Designing an antibody Fv against a phage tail assembly protein

The target is a phage tail assembly protein from Bacillaceae, possibly a single domain of it: MIEVKLTKPIEIDGKKIEVIKLDLEGLTGADILEVERELRANRTQFNILSQETQLAIAARASGIIADELQKLHWSDFLDVTAQVQLFLLGMESEEQETSEKQQ

The starting Fv, numbered sequentially along each chain (H: heavy, L: light, target residues unprefixed): VH: QVQLQQPGAELVKPGASVKLSCKASGYTSVFSLIHWVKQRPGRGLEWIGRIETHKGRTAYNEKFKSKATLQVDKPSSTAYMQLSSLTSEDSAVYYCARGDYDLLNALAYWGQGTTLTVSS VL: QAVVTQESALTTSPGETVTLTCRSSTGAVVNPLNVNWVQEKPDHLFTGLIGGANIRIPGVPARFSGSLIGDKAALTITGGQTEDEAIYFCALVIKGELVFGGGTKLTVL

Predicted complex (target, then binder):
């Protein structure tokens, strides 16, 4: 589980979201096929280099739809897509950002 | 384009700690990785760890987890590696290397290295 | 303790194609996203060549290409040049860590 603490929280369905939790290790082939279907519906192709593909993967890993993730401040958006890229490269971080809620 | 500046040499005593710097200049991505690599004659290259420049998230080679601590200072565009409890085994050349998010590359740009000598 | 193995030395001539290999002790190299190639020239001058998905770093000549051959990663220099004389390292991502090979000294005669 990778956690992205947001610099600028967003609101989804009246709930304040301060952390994006990405369960990338829990994704299955079915999740990837759904990402491919979504990209084709948007007339794009699956490409691990593209932010659109990385965002679609992040949506599957977080349970937050891509349209809501697009509301992130640009630096938080880049952090989310970068974490997907690092995971695909086998380079995800071992140390999490400190959670103030872990006390 | 991206330039990584490292001090050329450091001389320290056994048991001390040292903090090695790696200053980036030129164009920099919002998200980058800084890797640290140890080189000793006859021992090749050893990866020590990496740090994300955006938020300072780290990953370490298990061998170096008790030896090295990585930090970044975003305002100065400088990454640091602190090495603790120095012994003669820590005498080596230490490189920083930078990979940018948009290049899918962990090791694109390298500093010239810092020669660390641990001498009693 | 993963070990990454490369040829210790290879010799080629200008205009010839040479292939350097990179083997992992943990098993076959099956994912090009895990492979990185770096060049060292005198005097400790390191530059990246190839990154994940066999992507060439901007400014690296097109004669350098990465691939998987059998169970190993490979760096191919198509039509080698005298300035390609250098030490070439592969670095593999293994269990979240980078592991460097011992390096291949390429001599161009």
């Amino acid at each position: 589980m990778i956690e992205v603490k947001l610099t600028k929280p967003i609101e989804i369905d009246g709930k304040k979201i301060e952390v994006i939790k990405l369960d990338l290790e829990g994704l299955t082939g079915a999740d990837i096929l759904e990402v491919e279907r979504e990209l084709r519906a948007n007339r794009t192709q699956f490409n691990i280099l593209s932010q659109e593909t990385q965002l679609a993967i992040a949506a599957r890993a977080s349970g937050i739809i891509a349209d809501e993730l697009q509301k992130l401040h640009w630096s938080d958006f880049l952090d989310v897509t970068a974490q997907v890229q690092l995971f695909l490269l086998g380079m995800e971080s071992e140390e999490q950002e400190t959670s103030e809620k872990q006390q | 384009q991206v330039q990584l500046q490292q001090p050329g040499a450091e001389l320290v005593k056994p048991g001390a700690s040292v903090k090695l710097s790696c200053k980036a200049s030129g164009y920099t991505s919002v998200f980058s990785l800084i890797h640290w690599v140890k080189q000793r004659p006859g021992r090749g290259l050893e990866w020590i760890g990496r740090i994300e420049t955006h938020k300072g998230r780290t990953a370490y080679n298990e061998k170096f987890k008790s030896k090295a601590t990585l930090q970044v200072d975003k305002p100065s565009s400088t990454a640091y590696m602190q090495l603790s409890s120095l012994t003669s085994e820590d005498s080596a050349v230490y490189y920083c290397a930078r990979g940018d998010y948009d290049l899918l590359n962990a090791l694109a740009y390298w500093g010239q290295g810092t020669t660390l000598t641990v001498s009693s | 303790q993963a070990v990454v193995t490369q040829e210790s030395a290879l010799t080629t001539s200008p205009g010839e194609t040479v292939t350097l290999t990179c083997r992992s002790s943990t098993g076959a190299v099956v994912n090009p996203l895990n492979v990185n190639w770096v060049q060292e020239k005198p005097d400790h001058l390191f530059t990246g060549l190839i990154g994940g998905a066999n992507i060439r770093i901007p400014g690296v000549p097109a004669r350098f290409s990465g691939s998987l051959i059998g169970d190993k990663a490979a760096l191919t220099i198509t039509g080698g040049q005298t300035e390609d004389e250098a030490i070439y390292f592969c670095a593999l991502v293994i269990k979240g860590e980078l592991v460097f090979g011992g390096g291949t000294k390429l001599t161009v005669l």

All structures and binding effects here are computed predictions, not measurements.

Does L:G52M damage the interface?

Result: Yes, binding likely suffers. In CDR-L2, methionine packs against Leu89, which glycine only grazed, but H:Arg50 loses its packing on Met91 and H:Tyr101 its packing on Gln85. The added bulk may unsettle neighbouring contacts.

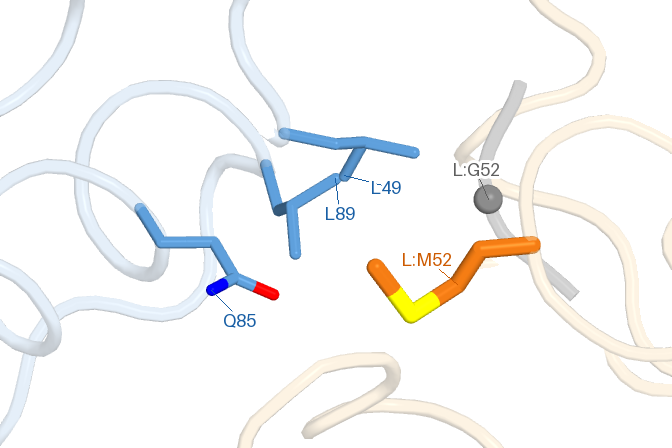
L:G52M near Leu49, Gln85 and Leu89, with the old side chain gray, the new one orange and target residues blue. Each close-up shows one of several predicted models, with close polar atoms joined by dashes; the discussion ignores those that don't recur across predictions.

How does the variant with H:R57T, H:Y101F and L:I55L compare with the best design so far?

Result: Its predicted affinity falls far short. Threonine gives up H:Arg57's salt bridges to Asp79 and Glu97, and phenylalanine loses H:Tyr101's hydrogen bonds to Gln54 and Thr81. L:Leu55 still packs on Leu49. Two heavy-chain links to Glu94 also vanish, so lost polar contacts are a plausible cause.

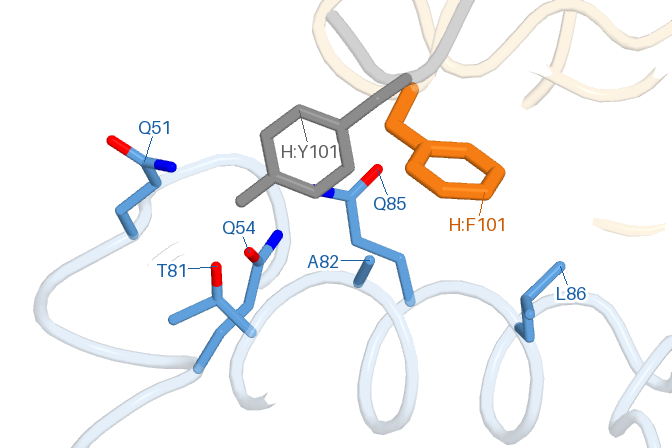
H:Y101F with Gln54, Thr81, Ala82 and Gln85.

What is the expected outcome of H:F31R, H:R50I and H:Y101N?

Result: Probably much weaker binding. The model cannot place this variant reliably. It removes H:Phe31's packing on Ala82 and Leu86, H:Arg50's hydrogen bonds to the Met91 and Glu92 backbone, and the H:Tyr101 ring, so blame cannot be apportioned.

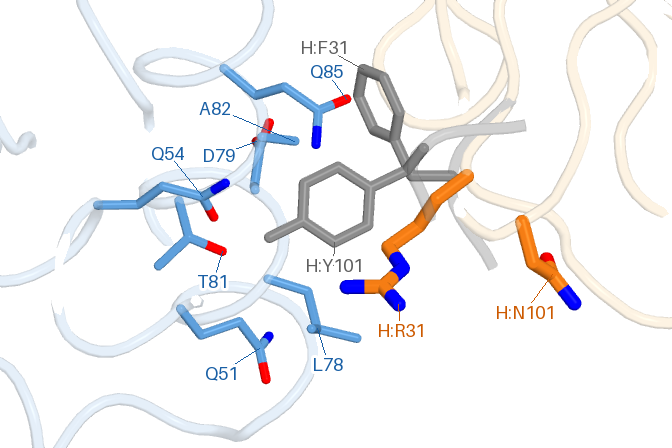
H:F31R and H:Y101N overlaid on the earlier pose, near Asp79, Ala82 and Gln85.

Do H:A59G, H:Y101K and L:L98I together harm binding?

Result: Yes, binding is predicted to weaken. Lysine finds no lasting contact where tyrosine engaged Gln54, Thr81, Ala82 and Gln85. Position H:59 remains marginal, and L:Ile98 gains packing on Met91, apparently too little to compensate.

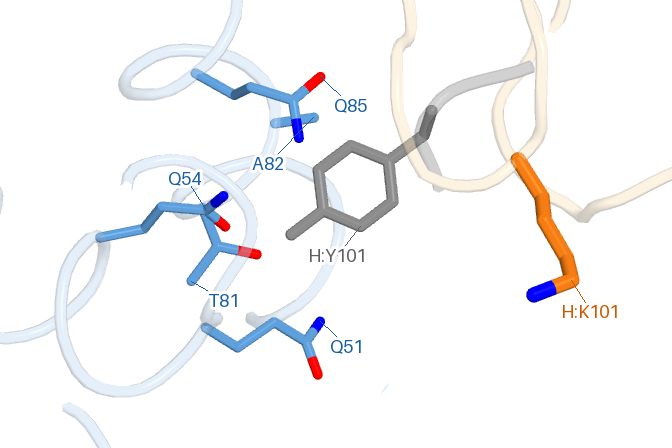
H:Y101K with Gln54, Thr81, Ala82 and Gln85.

How does the variant with H:F31I, H:H54K and L:I55V compare?

Result: It is predicted to bind far less well. H:Lys54 adds a salt bridge to Asp76, but H:Ile31 trades Leu86 for Leu78 and Asp79, and the shorter L:Val55 hardly reaches Leu49. The binder shifts, and H:Glu52 loses its hydrogen bonds to Gln83 and Ser93. A new charge pair does not guarantee a gain.

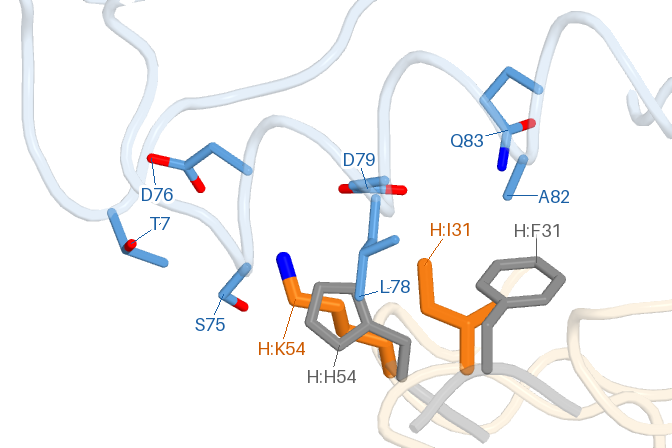
H:F31I and H:H54K with Ser75, Asp76, Asp79 and Ala82.

What should we expect from L:G96E?

Result: Probably diminished binding. This CDR-L3 glycine only brushed Gly90. Glutamate brings a negative charge close to Glu92, and the two likely repel.

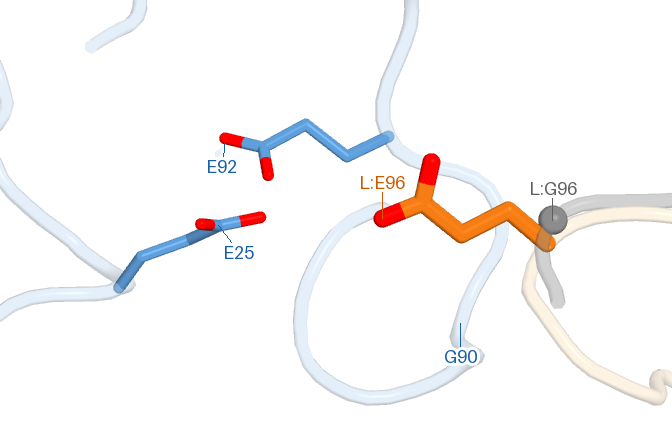
L:G96E with Gly90 and Glu92.

Do H:A106S, L:L33N and L:G96S damage the interface?

Result: Yes, binding likely suffers. H:Ser106 loses alanine's packing on Met91, and L:Asn33 keeps only Leu89 from leucine's contacts with Ile48, Leu88 and Leu89. L:Ser96 makes only glancing contact. Polar side chains seem a poor match for this hydrophobic surface.

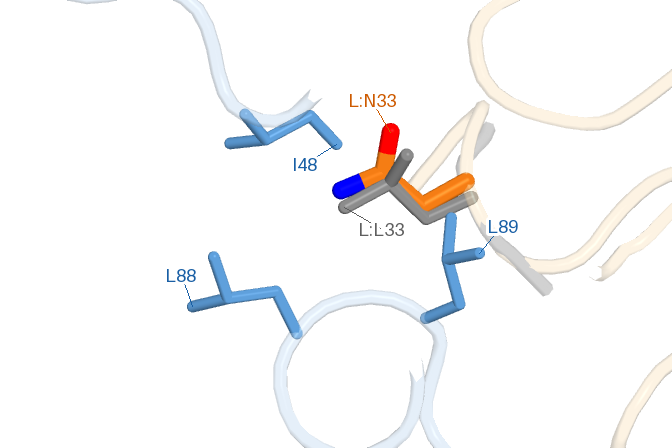
L:L33N with Ile48, Leu88 and Leu89.

How does H:V30L compare with the best design so far?

Result: Its predicted affinity matches closely, and the mutation is not kept. In CDR-H1, valine packed on Trp74 and Leu78, while leucine holds only Trp74. Extra hydrophobic bulk appears to offer nothing here.

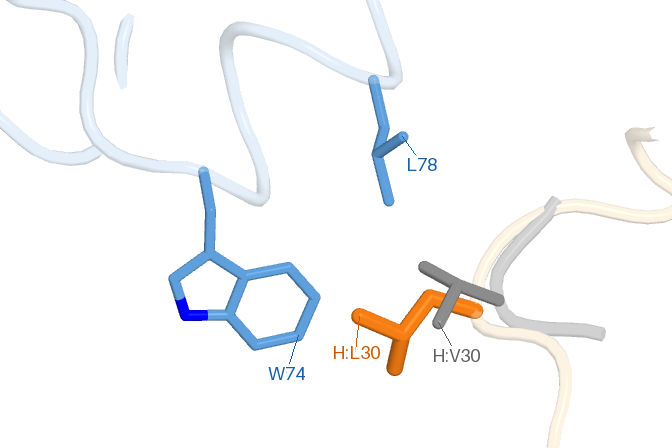
H:V30L with Trp74 and Leu78.

What is the expected outcome of H:R50I, H:R57K and H:T58L?

Result: Probably a large loss of binding, with no dependable pose. The original CDR-H2 residues held the target's Met91–Glu97 stretch through hydrogen bonds and a salt bridge. Lysine preserves the charge at H:57, but isoleucine cannot reproduce H:Arg50's side-chain hydrogen bonds.

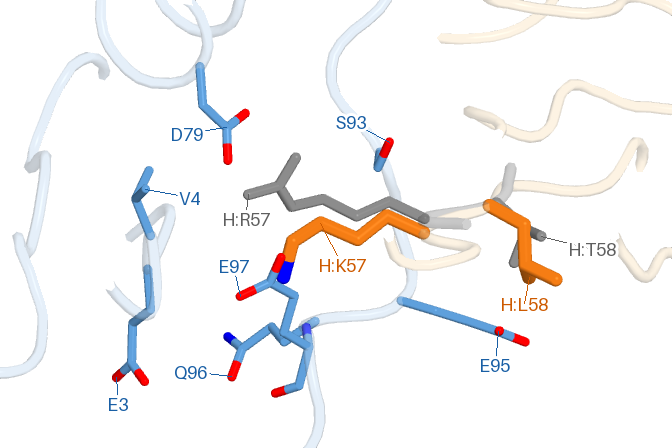
H:R57K and H:T58L overlaid on the earlier pose, near Asp79, Ser93 and Glu97.

Do H:F31E, H:R57Y and L:I55L harm binding?

Result: Yes, severely, according to the prediction, and the binding geometry is uncertain. The variant adds a negative charge and removes a positive one near Asp79, which may disfavor this acidic surface. The change at L:55, beside Leu49, is chemically milder.

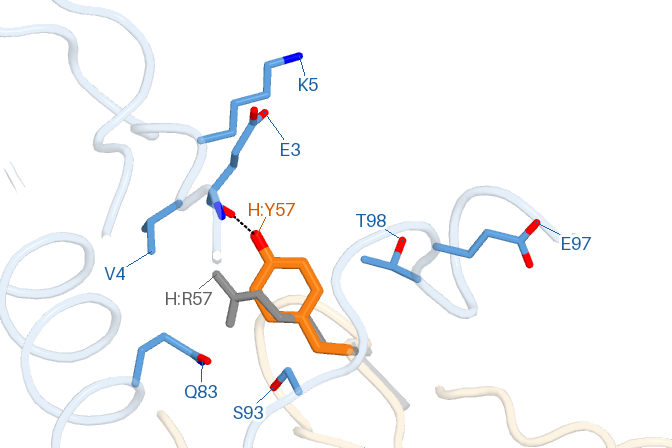
H:R57Y with Gln83, Ser93 and Glu97.

How does H:F31D compare on its own?

Result: It falls short in predicted affinity. The ring's packing on Ala82 and Leu86 gives way to a carboxylate near Asp79. Lost hydrophobic contact and repulsion probably both contribute.

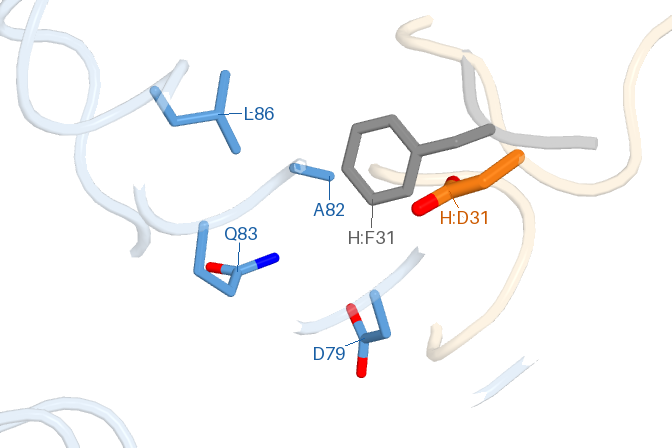
H:F31D with Asp79, Ala82 and Leu86.

What should we expect from H:V30T?

Result: Probably improved binding, and this becomes the best design so far. Threonine, similar to valine in shape but polar, leaves Trp74 and scarcely meets Leu78. H:Tyr101 now packs on Leu78, but it also did so in weaker variants, so the contacts do not explain the gain.

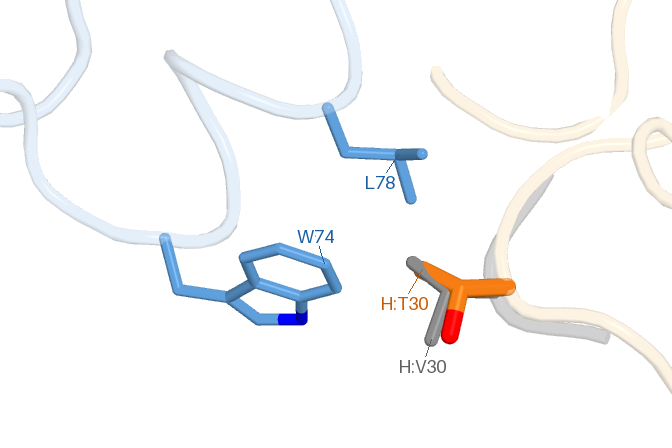
H:V30T with Trp74 and Leu78.

Do H:G99S, L:P32D and L:L98W damage the interface?

Result: No, they likely benefit binding, and all three are carried forward. L:Trp98 packs on Met91, which leucine only skimmed, and a broad ring suits methionine's flexible side chain. Positions H:99 and L:32 make no stable target contact before or after, but could influence loop shape, so tryptophan cannot take sole credit.

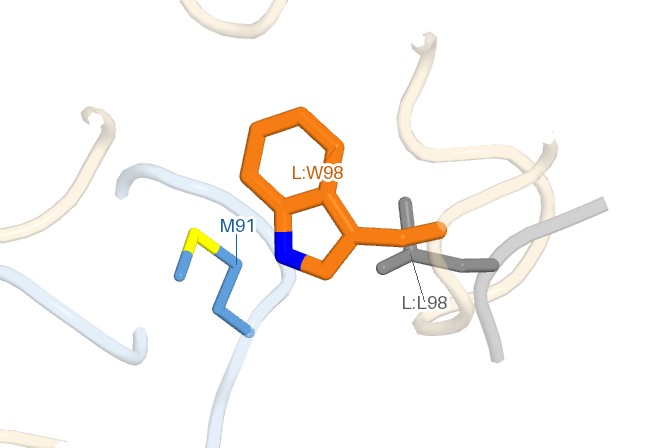
L:L98W with Met91.

How does the variant with H:Y101S, H:L103F and L:A53L compare with the best design so far?

Result: Its predicted affinity is about equal, and it is not kept. Serine exchanges tyrosine's contacts with Gln51, Leu78, Thr81 and Ala82 for a backbone hydrogen bond to Gln85, and H:Leu104 gains one too. H:Phe103 packs on Leu49, while L:Leu53 finds no steady partner. The tyrosine is apparently replaceable in this setting.

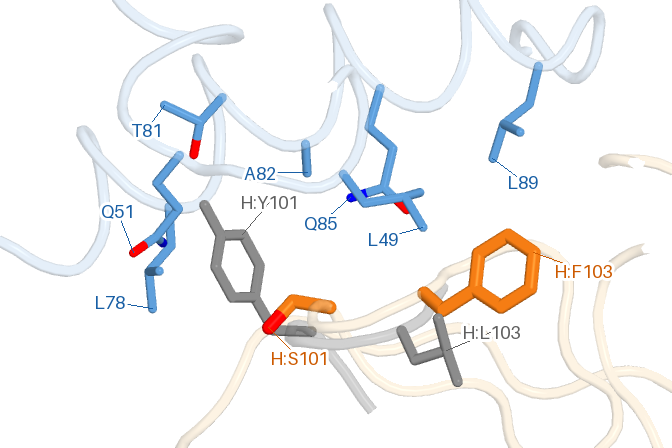
H:Y101S and H:L103F with Leu49, Thr81, Ala82 and Gln85.

What is the expected outcome of H:R57Y, H:Y101L and L:G96Y?

Result: Probably far weaker binding, and the model settles on no trustworthy pose. Tyrosine cannot make H:Arg57's salt bridge to Asp79, leucine lacks H:Tyr101's hydroxyl, and a ring at L:96 may crowd Gly90. Any of these could contribute.

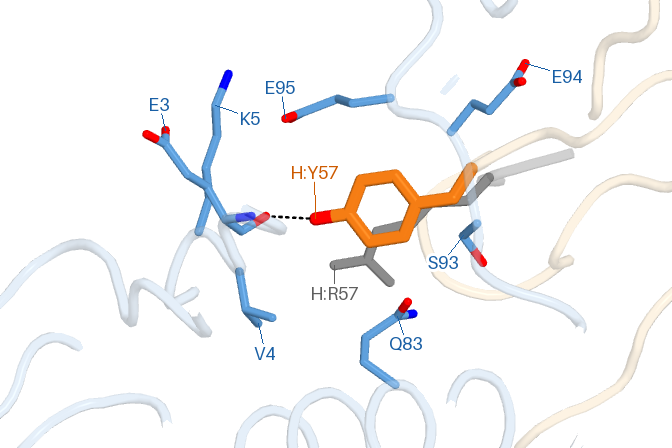
H:R57Y with Gln83, Ser93 and Glu94.

Does H:L103F alone harm binding?

Result: No, binding likely holds, though the mutation is not adopted. This CDR-H3 leucine only grazed Leu49, and phenylalanine makes no persistent contact, so little is lost or gained.

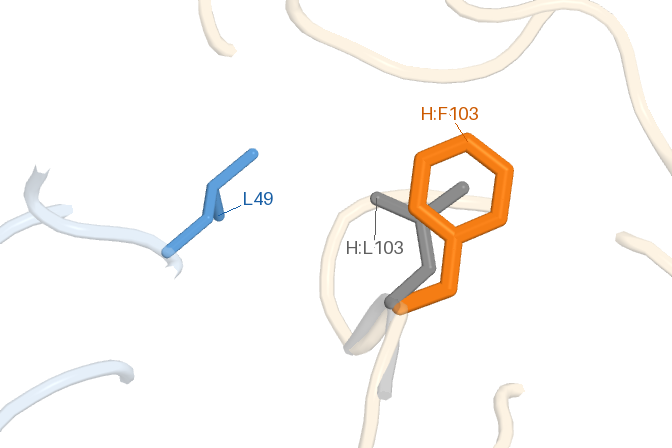
H:L103F with Leu49.

How does the variant with H:Y101S, L:A53L and L:V93L compare?

Result: It is predicted to outperform the best design so far, and all three mutations are kept. H:Ser101 again trades tyrosine's contacts for a backbone hydrogen bond to Gln85. L:Leu53 packs on Leu49, which alanine barely reached, as does H:Leu103. L:Leu93 keeps valine's contact with Met91, and H:Arg50 regains packing there. The other two mutations gave no gain alongside H:L103F, which points to L:V93L, perhaps through a snugger fit around Met91, although it is never tested alone.

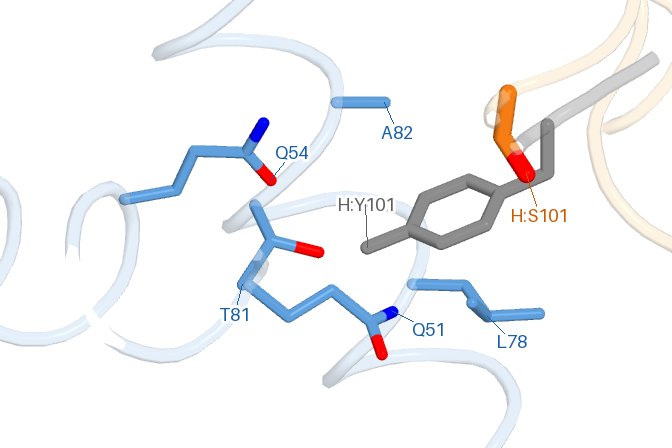
H:Y101S with Gln51, Leu78, Thr81 and Ala82.

Which design is best overall?

This last variant, carrying H:V30T, H:G99S, H:Y101S, L:P32D, L:A53L, L:V93L and L:L98W. It is predicted to bind far better than the start, with a confidently modelled interface.

Its sequence is: VH: QVQLQQPGAELVKPGASVKLSCKASGYTSTFSLIHWVKQRPGRGLEWIGRIETHKGRTAYNEKFKSKATLQVDKPSSTAYMQLSSLTSEDSAVYYCARSDSDLLNALAYWGQGTTLTVSS VL: QAVVTQESALTTSPGETVTLTCRSSTGAVVNDLNVNWVQEKPDHLFTGLIGGLNIRIPGVPARFSGSLIGDKAALTITGGQTEDEAIYFCALLIKGEWVFGGGTKLTVL

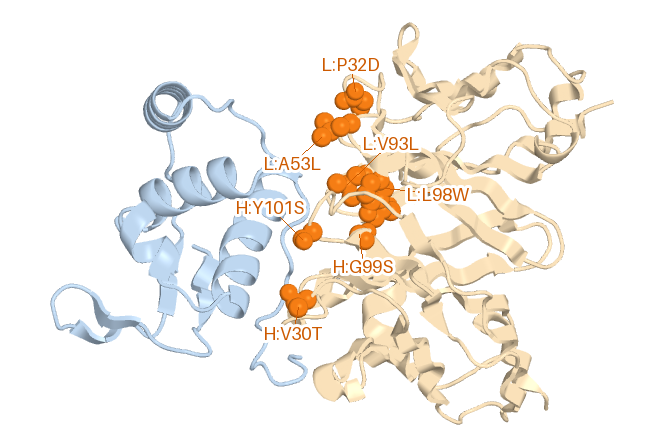
The whole final complex, with the target pale blue, the binder pale orange and side chains that differ from the start as orange spheres.

What does this target want from a binder?

The predictions favor hydrophobic side chains against its nonpolar surface: H:Phe31 on Ala82 and Leu86, H:Leu104 beside it on the same helix, L:Leu33 on Leu89, L:Leu53 and H:Leu103 on Leu49, and L:Leu93 and L:Trp98 around Met91. Small polar residues are accommodated at H:30 and H:101, with the CDR-H3 backbone bonding to Gln85.

They also favor positive charges and hydrogen bonds along the acidic side. H:Lys55 and H:Arg57 pair with Asp79, H:Lys65 pairs with Glu94, H:Glu52 bonds to Gln83 and Ser93, and H:Arg50 and H:Thr58 hold the backbone at Met91, Glu92 and Glu94. Every variant replacing either arginine is predicted to bind far worse, though each also carries other mutations.

Beyond keeping those arginines, the predictions favor avoiding acidic residues at H:31 and L:96, which face Asp79 and Glu92, and methionine's bulk at L:52.